# Nanobody substitutions against a bacterial DUF4160 domain-containing protein

Target, a DUF4160 domain-containing protein from bacteria: MPTILRKNGFRFFFYSREGAEPPHIHVIGRGGEMKIWLDPIEIAAVYRLVAKDQREVLRITKENVRLLLNSWKDWHESDSEEN

Starting nanobody binder (both chains numbered sequentially): QVQLVESGGGLVQAGGSLRLSCAASGRPLSDLAMGWFRQAQGKEREFVATITAIGGSTYYTNSVKGRFTISRDDATNTVYLQMNSLKPEDTAIYYCAAIGESLFALTTDENDYDYWGQGTQVTVSS

Predicted structure:
């Protein structure tokens, strides 16, 4: 799986084939994990991250949403040929 | 660090049922996202089903949806694949696989899975 971004002790990545799920990102760091939808940005799941860290992950996600969405599309484009 | 052992395979008539088991050792199943893959003779290994480590989210390949059910029993460290309404096309070696990095992994790509069992043969006769 590709690492898309590393910031403030968090690693942002996704798996190569995430089924039929909407664009999202996995975030691991500081002893915990988050899964975040990207369009719109919304927390999907959280494990062992305090509220302060969750807010920081959301901030980083929002600041980098274009990079994350473009990377997700590039890795998961099986239907992009319709363009 | 993780060992996976499948069992429950065998010969069954079309329309029948089998339950496959995958016993995990080395790590608690609650740390592992789990998947089932299968490989028919002369074909590439293909995704069947997956379940997240926590939250119980599942995903199935279209050809088994509604017929197969993946489940986990964390107390016995065992993952199951209940296979109903079996067809000759389901004949394959079935592999259990695990991901230890992400608790929310729900991936269909075999290259994302860290640990693999040796497989169990399922043969569905017409």
């Amino acid at each position: 799986m590709p690492t898309i971004l590393r910031k403030n002790g968090f690693r942002f990545f996704f798996y190569s084939r995430e089924g039929a799920e909407p664009p999202h990102i996995h975030v691991i760091g500081r002893g915990g994990e988050m899964k975040i939808w990207l369009d719109p940005i919304e927390i999907a799941a959280v494990y062992r991250l305090v509220a302060k860290d969750q807010r920081e992950v959301l901030r980083i996600t929002k600041e980098n949403v274009r990079l994350l969405l473009n990377s997700w599309k590039d890795w998961h484009e099986s239907d992009s040929e319709e363009n | 660090q993780v060992q996976l052992v499948e069992s429950g395979g065998g010969l069954v008539q079309a329309g029948g049922s089998l339950r496959l088991s995958c016993a995990a050792s080395g790590r608690p199943l609650s740390d592992l996202a789990m998947g089932w893959f299968r490989q028919a003779q002369g074909k590439e290994r293909e995704f069947v089903a997956t379940i997240t480590a926590i939250g119980g989210s599942t995903y199935y390949t279209n050809s088994v949806k509604g017929r197969f059910t993946i489940s986990r029993d964390d107390a016995t460290n065992t993952v199951y694949l209940q296979m109903n309404s079996l067809k000759p096309e389901d004949t394959a070696i079935y592999y259990c696989a695990a991901i230890g990095e992400s608790l929310f992994a729900l991936t269909t790509d075999e290259n994302d899975y860290d640990y693999w069992g040796q497989g169990t043969q399922v043969t569905v006769s017409s």

All structures and binding effects described here were predicted by computation, and none was measured.

## Leu106Pro

Leu106, in the binder's CDR3 loop, only grazed target Arg17, Glu18, Gly19 and Glu21. Proline here gave a predicted loss, and the starting design remained the current lead. The variant could not be placed reliably on the target. Proline restricts the backbone and removes its amide hydrogen, which may have disturbed the loop.

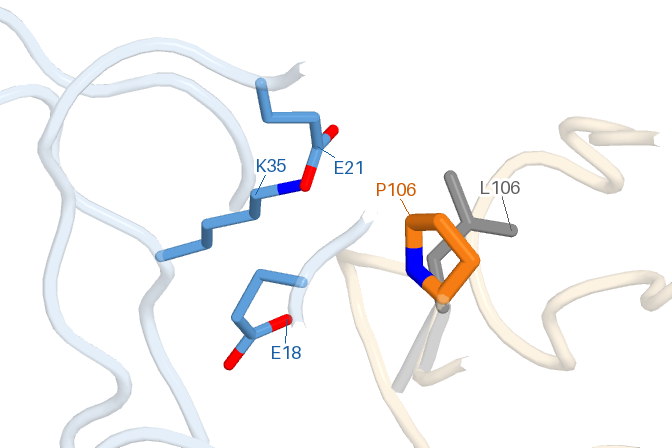
Leu106Pro overlaid on the earlier pose near target Glu18, Glu21 and Lys35, with the old side chain gray, the new one orange and target residues blue. Each close-up shows one of several predicted models, with close polar atoms joined by dashes; the discussion ignores those that don't recur across predictions.

## Ser102Val

Binder Ser102, in CDR3, lay against target Tyr15 and hydrogen-bonded to target Glu33. The valine variant came out behind in the prediction, with no dependable binding geometry. Valine is branched and lacks a hydroxyl, so both crowding and lost hydrogen bonding were plausible causes.

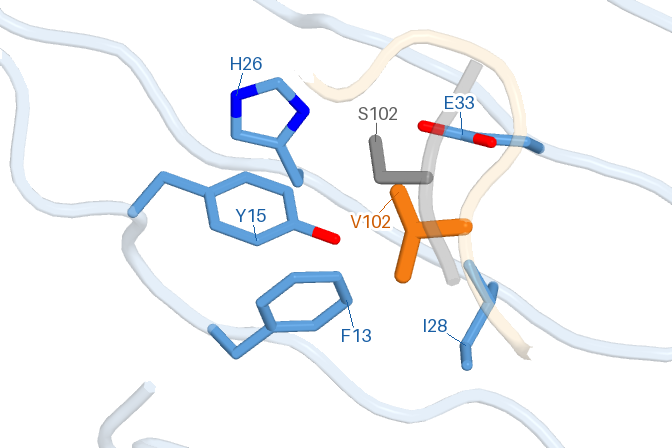
Ser102Val among target Phe13, Tyr15, His26, Ile28 and Glu33.

## Ile99Val

Ile99 of the binder's CDR3 made only marginal contact with target Tyr15. Shortening it to valine left predicted binding about the same, and the substitution was not kept. Val99 rested against Tyr15, suggesting that isoleucine's extra carbon contributed little.

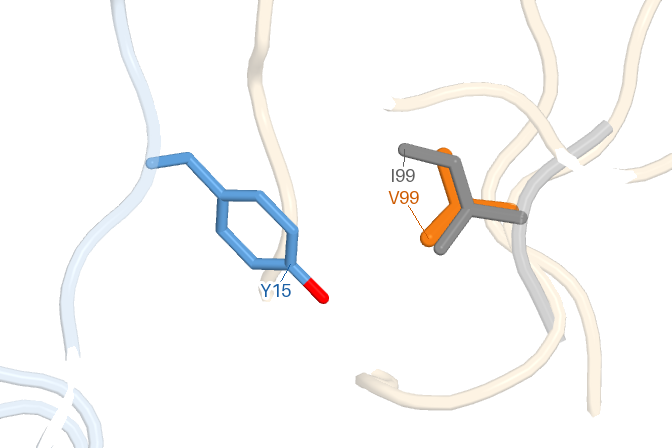
Ile99Val beside target Tyr15.

## Leu103Tyr

In CDR3, binder Leu103 leaned on target Tyr47 and hydrogen-bonded through its backbone to target Glu33. Tyrosine was predicted to improve binding, and this variant became the current lead.

Tyr103 kept both interactions and also lay against Glu33, so the broader aromatic side chain probably covered this strand surface better. Other contacts shifted too. Binder Ser102 exchanged its Tyr15 packing and Glu33 hydrogen bond for a hydrogen bond to Tyr15. Binder Asp112 gained a hydrogen bond to the target's Met1 backbone, while binder Glu101 lost its salt bridge with target Arg11.

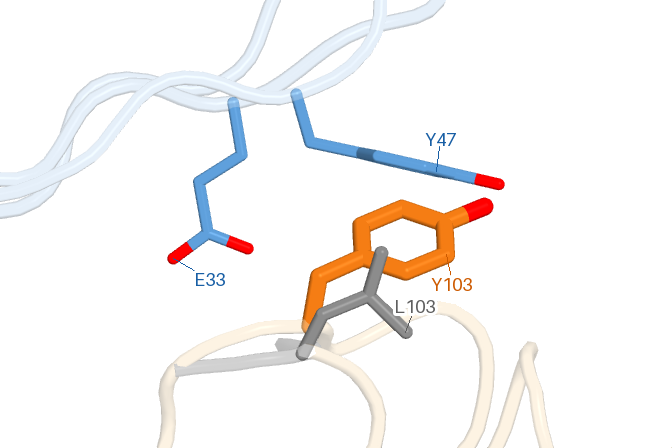
Leu103Tyr with target Glu33 and Tyr47.

## Phe104Lys

The binder's Phe104, in CDR3, nestled against target Glu33, Ala45, Val46 and Tyr47. Lysine produced a large predicted loss and left the pose uncertain. A flexible, charged chain was probably a poor replacement for a flat hydrophobic ring on this partly nonpolar patch.

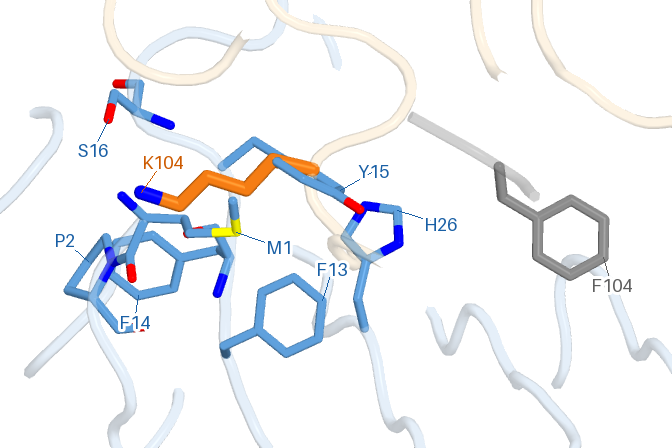
Phe104Lys overlaid on the earlier pose, with target Met1, Pro2, Phe13, Phe14, Tyr15, Ser16 and His26.

## Ala105Pro

Binder Ala105, also in CDR3, touched target Tyr15. With proline, the design was a much poorer predicted binder and had no well-defined placement. The proline ring may have crowded Tyr15 or forced an unsuitable backbone shape.

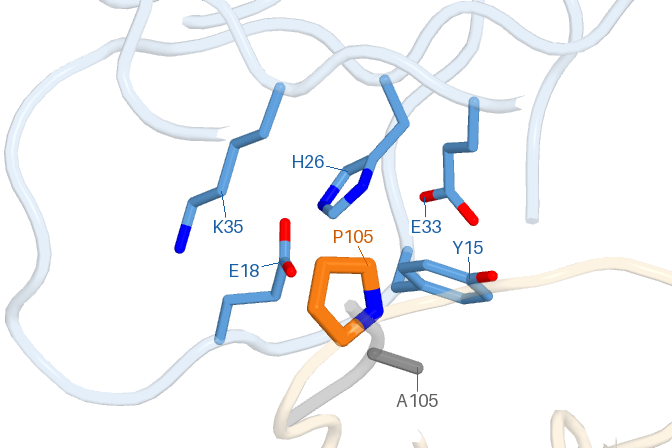
Ala105Pro overlaid on the earlier pose near target Tyr15, Glu18, His26, Glu33 and Lys35.

## Asp112Leu

Asp112, late in the binder's CDR3, sat against target Tyr15 and hydrogen-bonded to the target's Met1 backbone and to both the backbone and side chain of Ser16. Leucine was predicted to impair binding severely. No reliable complex emerged, plausibly because a hydrocarbon side chain cannot accept the hydrogen bonds that the carboxylate did.

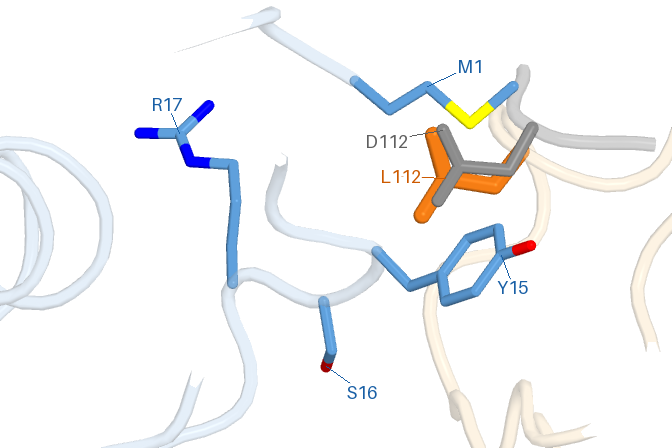
Asp112Leu with target Met1, Tyr15, Ser16 and Arg17.

## Leu106Phe

In the current lead, binder Leu106 brushed target Arg17, Glu18 and Glu21. The phenylalanine variant fell far behind in the prediction, and its pose was unresolved. Such light contacts did not explain the loss. Taken with the proline result, it suggested that leucine's shape mattered to the loop itself.

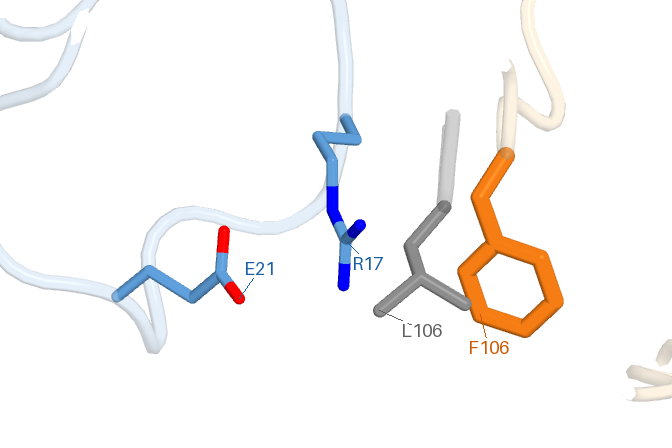
Leu106Phe near target Arg17 and Glu21.

## Ser102Asn

Binder Ser102 now hydrogen-bonded to target Tyr15. Asparagine brought a large predicted loss, with no trustworthy pose. Since asparagine can also form hydrogen bonds, polarity alone seemed insufficient, and its greater size may have been the obstacle.

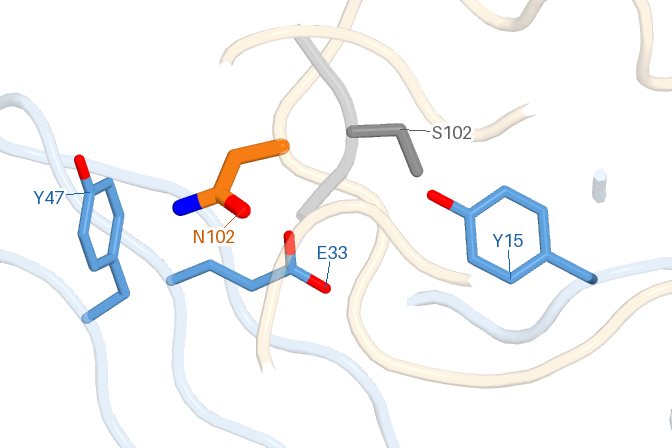
Ser102Asn overlaid on the earlier pose near target Tyr15, Glu33 and Tyr47.

## Ser102Thr

Threonine was next tried in place of the same binder serine, the hydrogen-bond partner of target Tyr15. This variant came out far behind in the prediction and could not be positioned with confidence. Threonine keeps the hydroxyl and adds only a methyl group. Valine, asparagine and threonine are all larger than serine, so limited space was the simplest shared explanation.

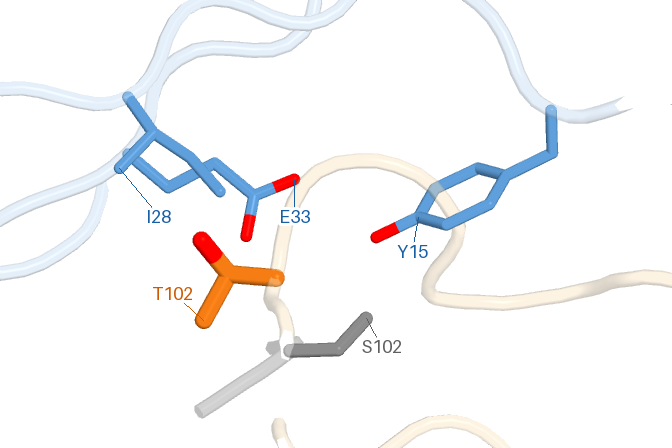
Ser102Thr overlaid on the earlier pose near target Tyr15, Ile28 and Glu33.

## Ile54Asp

Ile54, in the binder's CDR2, rested against target Tyr47. Aspartate was predicted to impair binding greatly, and no convincing arrangement of the complex was found. It probably removed a useful nonpolar contact while placing a strongly hydrated charge beside the aromatic ring.

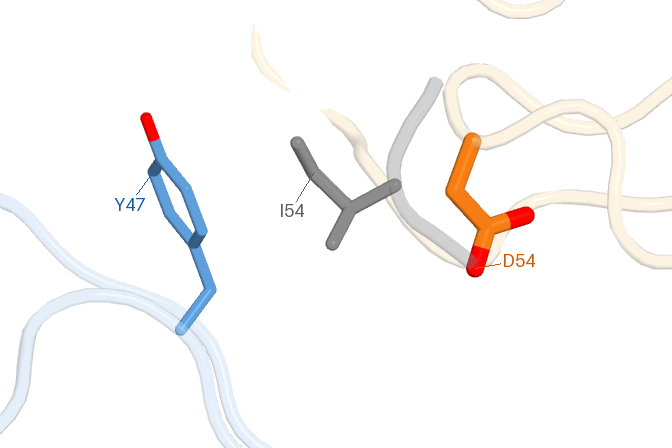
Ile54Asp beside target Tyr47.

## Tyr59Asn

Binder Tyr59, in CDR2, lay against Gly19 in a target loop. Asparagine gave a predicted gain, and the variant became the current lead, carrying Tyr103 and Asn59.

Asn59 itself made no persistent target contact. Elsewhere, binder Leu106 gained a backbone hydrogen bond to target Glu18, and binder Asp112 settled against target Ser16 while losing its bond to the Met1 backbone. Removing the bulky ring may have let the target loop sit more comfortably against CDR3, although the evidence was indirect.

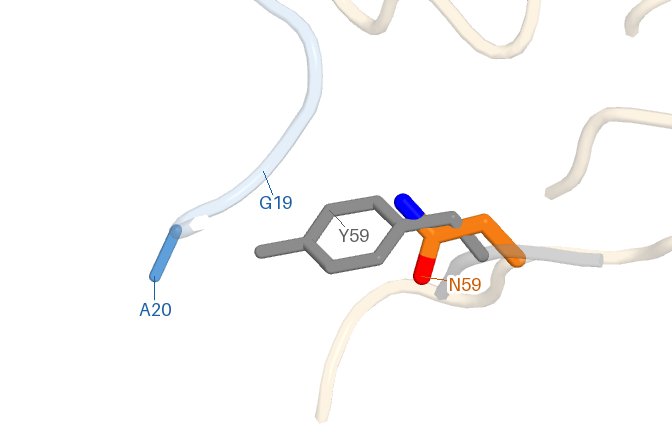
Tyr59Asn near target Gly19 and Ala20.

## Ala105Gly

Binder Ala105 still presented its methyl group to target Tyr15. Glycine made the design a far poorer predicted binder, without a credible pose. It removes the methyl and loosens the backbone. Together with the proline result, this suggested a need for both alanine's small contact and its backbone preferences.

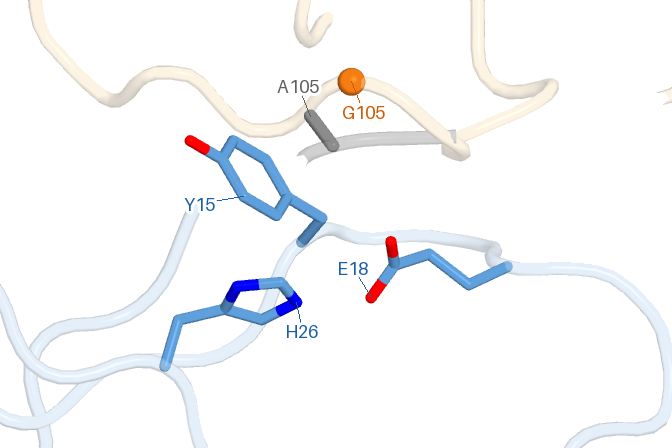
Ala105Gly overlaid on the earlier pose near target Tyr15, Glu18 and His26.

## Leu106Asp

Binder Leu106 now hydrogen-bonded through its backbone to target Glu18. Substituting aspartate caused a large predicted loss and left the binding mode undetermined. Repulsion from target Glu18 and Glu21 may have contributed. However, uncharged proline and phenylalanine had also come out behind, so a role for leucine in shaping the loop fitted the results better than charge alone.

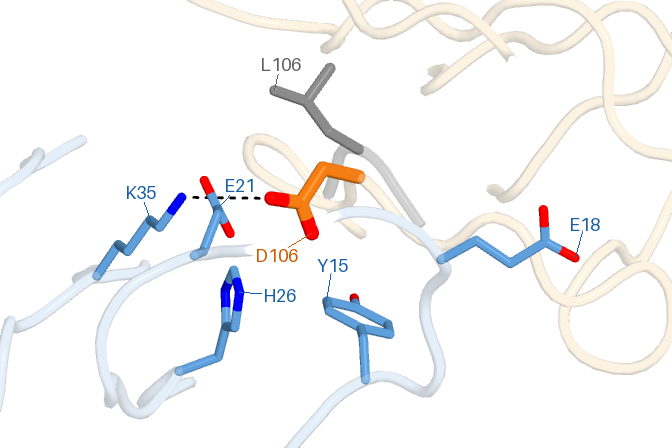
Leu106Asp with target Tyr15, Glu18, Glu21, His26 and Lys35.

## Thr107Ser

Thr107 of the binder's CDR3 contacted target Tyr15 and hydrogen-bonded to the backbone of target Arg17. Serine came out behind in the prediction. Ser107 retained both interactions, so the contacts offered no clear explanation. Threonine's methyl may have tightened the packing or helped orient the hydroxyl.

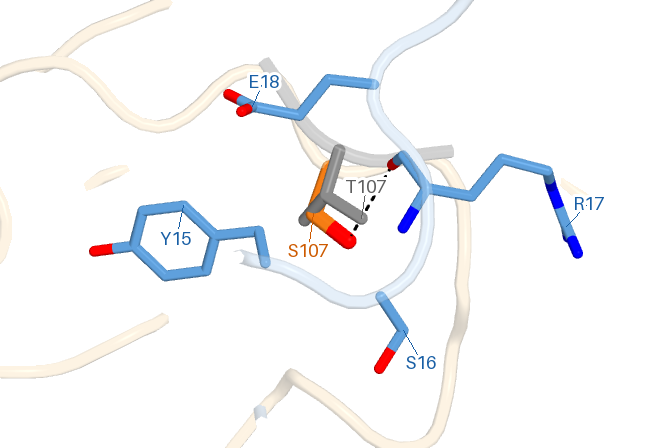
Thr107Ser with target Tyr15, Ser16, Arg17 and Glu18.

## Tyr103Leu

Binder Tyr103 lay across target Glu33 and Tyr47, with a backbone hydrogen bond to Glu33. Returning to leucine was predicted to impair binding sharply, so tyrosine stayed.

Leu103 kept the backbone bond and the Tyr47 contact but no longer packed against Glu33. Binder Ser102 touched target Tyr15 without hydrogen-bonding to it, and binder Asp109 and Asp112 lost, respectively, packing and a backbone hydrogen bond with target Ser16. Binder Glu101 regained contact with target Met1 and its salt bridge with Arg11, which evidently did not compensate. The reversal supported a preference for the aromatic ring.

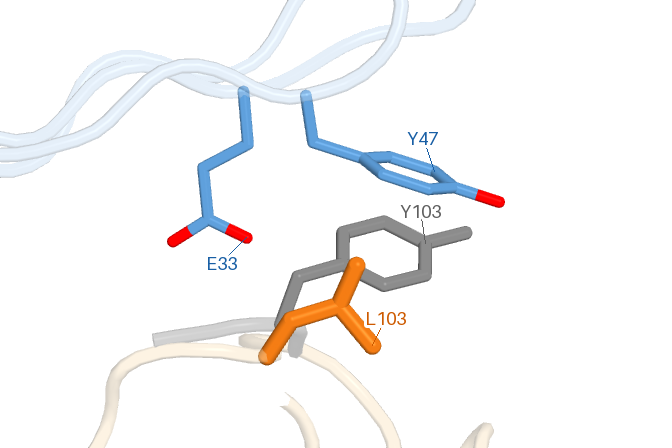
Tyr103Leu with target Glu33 and Tyr47.

## Ile99Asn

In the current lead, binder Ile99 sat against target Tyr15. The asparagine variant was a better predicted binder and became the current lead, retaining Tyr103 and Asn59.

Asn99 hydrogen-bonded to Tyr15. Binder Ser102 switched from hydrogen-bonding with Tyr15 to packing against it, and bonded to target Glu33 again. Binder Tyr103 lost its packing against Glu33, as did binder Asp109 against target Ser16. Since valine had changed little at position 99, the gain probably came from supplying a polar partner for Tyr15 rather than from reduced bulk.

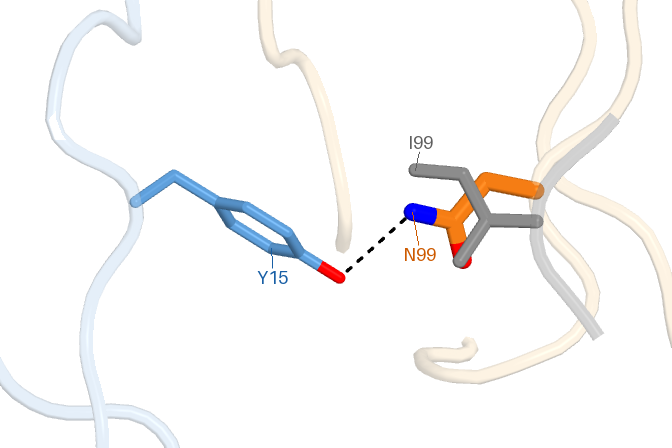
Ile99Asn beside target Tyr15.

## Asp109Gln

Binder Asp109, in CDR3, only skimmed target Arg17. Glutamine produced no appreciable predicted change and was not carried forward. The longer Gln109 rested against Arg17, perhaps trading a weak charge attraction for a little more contact.

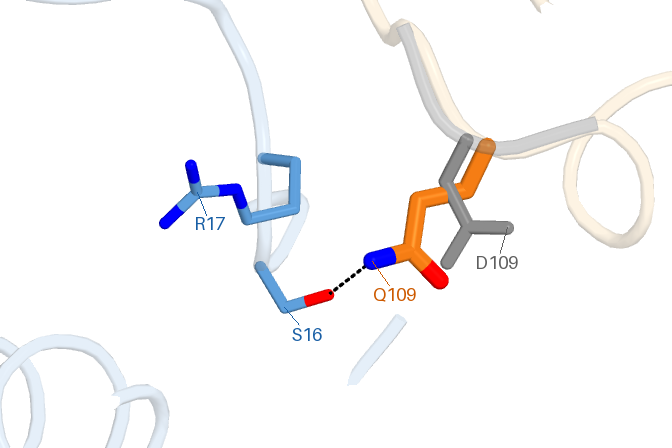
Asp109Gln near target Ser16 and Arg17.

## Ile54Val

Binder Ile54 remained in contact with target Tyr47. The valine variant came out about level in the prediction, and isoleucine was retained. Val54 preserved the contact. Compared with the aspartate result, this suggested that nonpolar character mattered more than exact length.

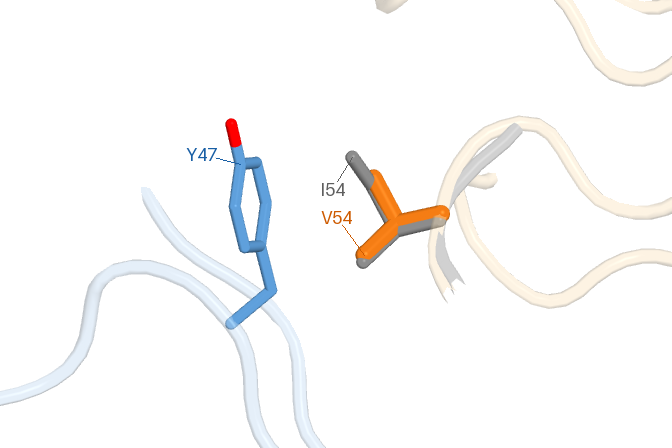
Ile54Val beside target Tyr47.

## What the predictions favor against this target

The best design combined Tyr59Asn + Ile99Asn + Leu103Tyr. It was a far better predicted binder than the starting nanobody, and its interface was modelled with confidence.

Final sequence: QVQLVESGGGLVQAGGSLRLSCAASGRPLSDLAMGWFRQAQGKEREFVATITAIGGSTNYTNSVKGRFTISRDDATNTVYLQMNSLKPEDTAIYYCAANGESYFALTTDENDYDYWGQGTQVTVSS

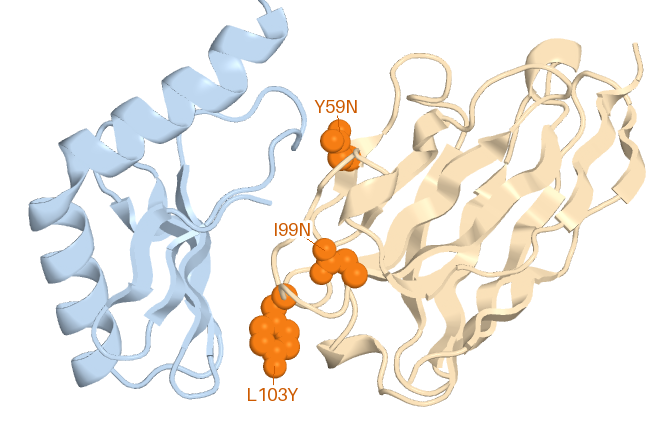
The final complex, with the target pale blue, the binder pale orange and side chains that differ from the start shown as orange spheres.

CDR3 carried most of the modelled interface, much of it around target Tyr15. There the predictions favored a hydrogen-bonding asparagine at binder position 99, alanine at 105, threonine at 107 and aspartate at 112. Binder position 102 favored serine, small enough to lie against Tyr15 while bonding to target His26 and Glu33 in the final complex.

On the target's strands, the predictions favored aromatic binder residues: Tyr103 against Tyr47, and Phe104 across Glu33 to Lys35 and Ala45 to Tyr47. A branched nonpolar residue at binder position 54, isoleucine or valine, also suited Tyr47.

Along the target's loop, binder Leu106 hydrogen-bonded through its backbone to Glu18, while binder Thr107 and Thr108 bonded to the Arg17 backbone. Binder position 59 did better with asparagine than tyrosine, and 109 tolerated glutamine. Binder Glu101 touched target Met1 and formed a salt bridge with Arg11, though it was never substituted.

The predictions argued against enlarging binder Ser102, replacing Ala105 or Leu106, trimming Thr107, returning 103 to leucine, making 112 hydrophobic, or introducing charge with aspartate at 54 or lysine at 104.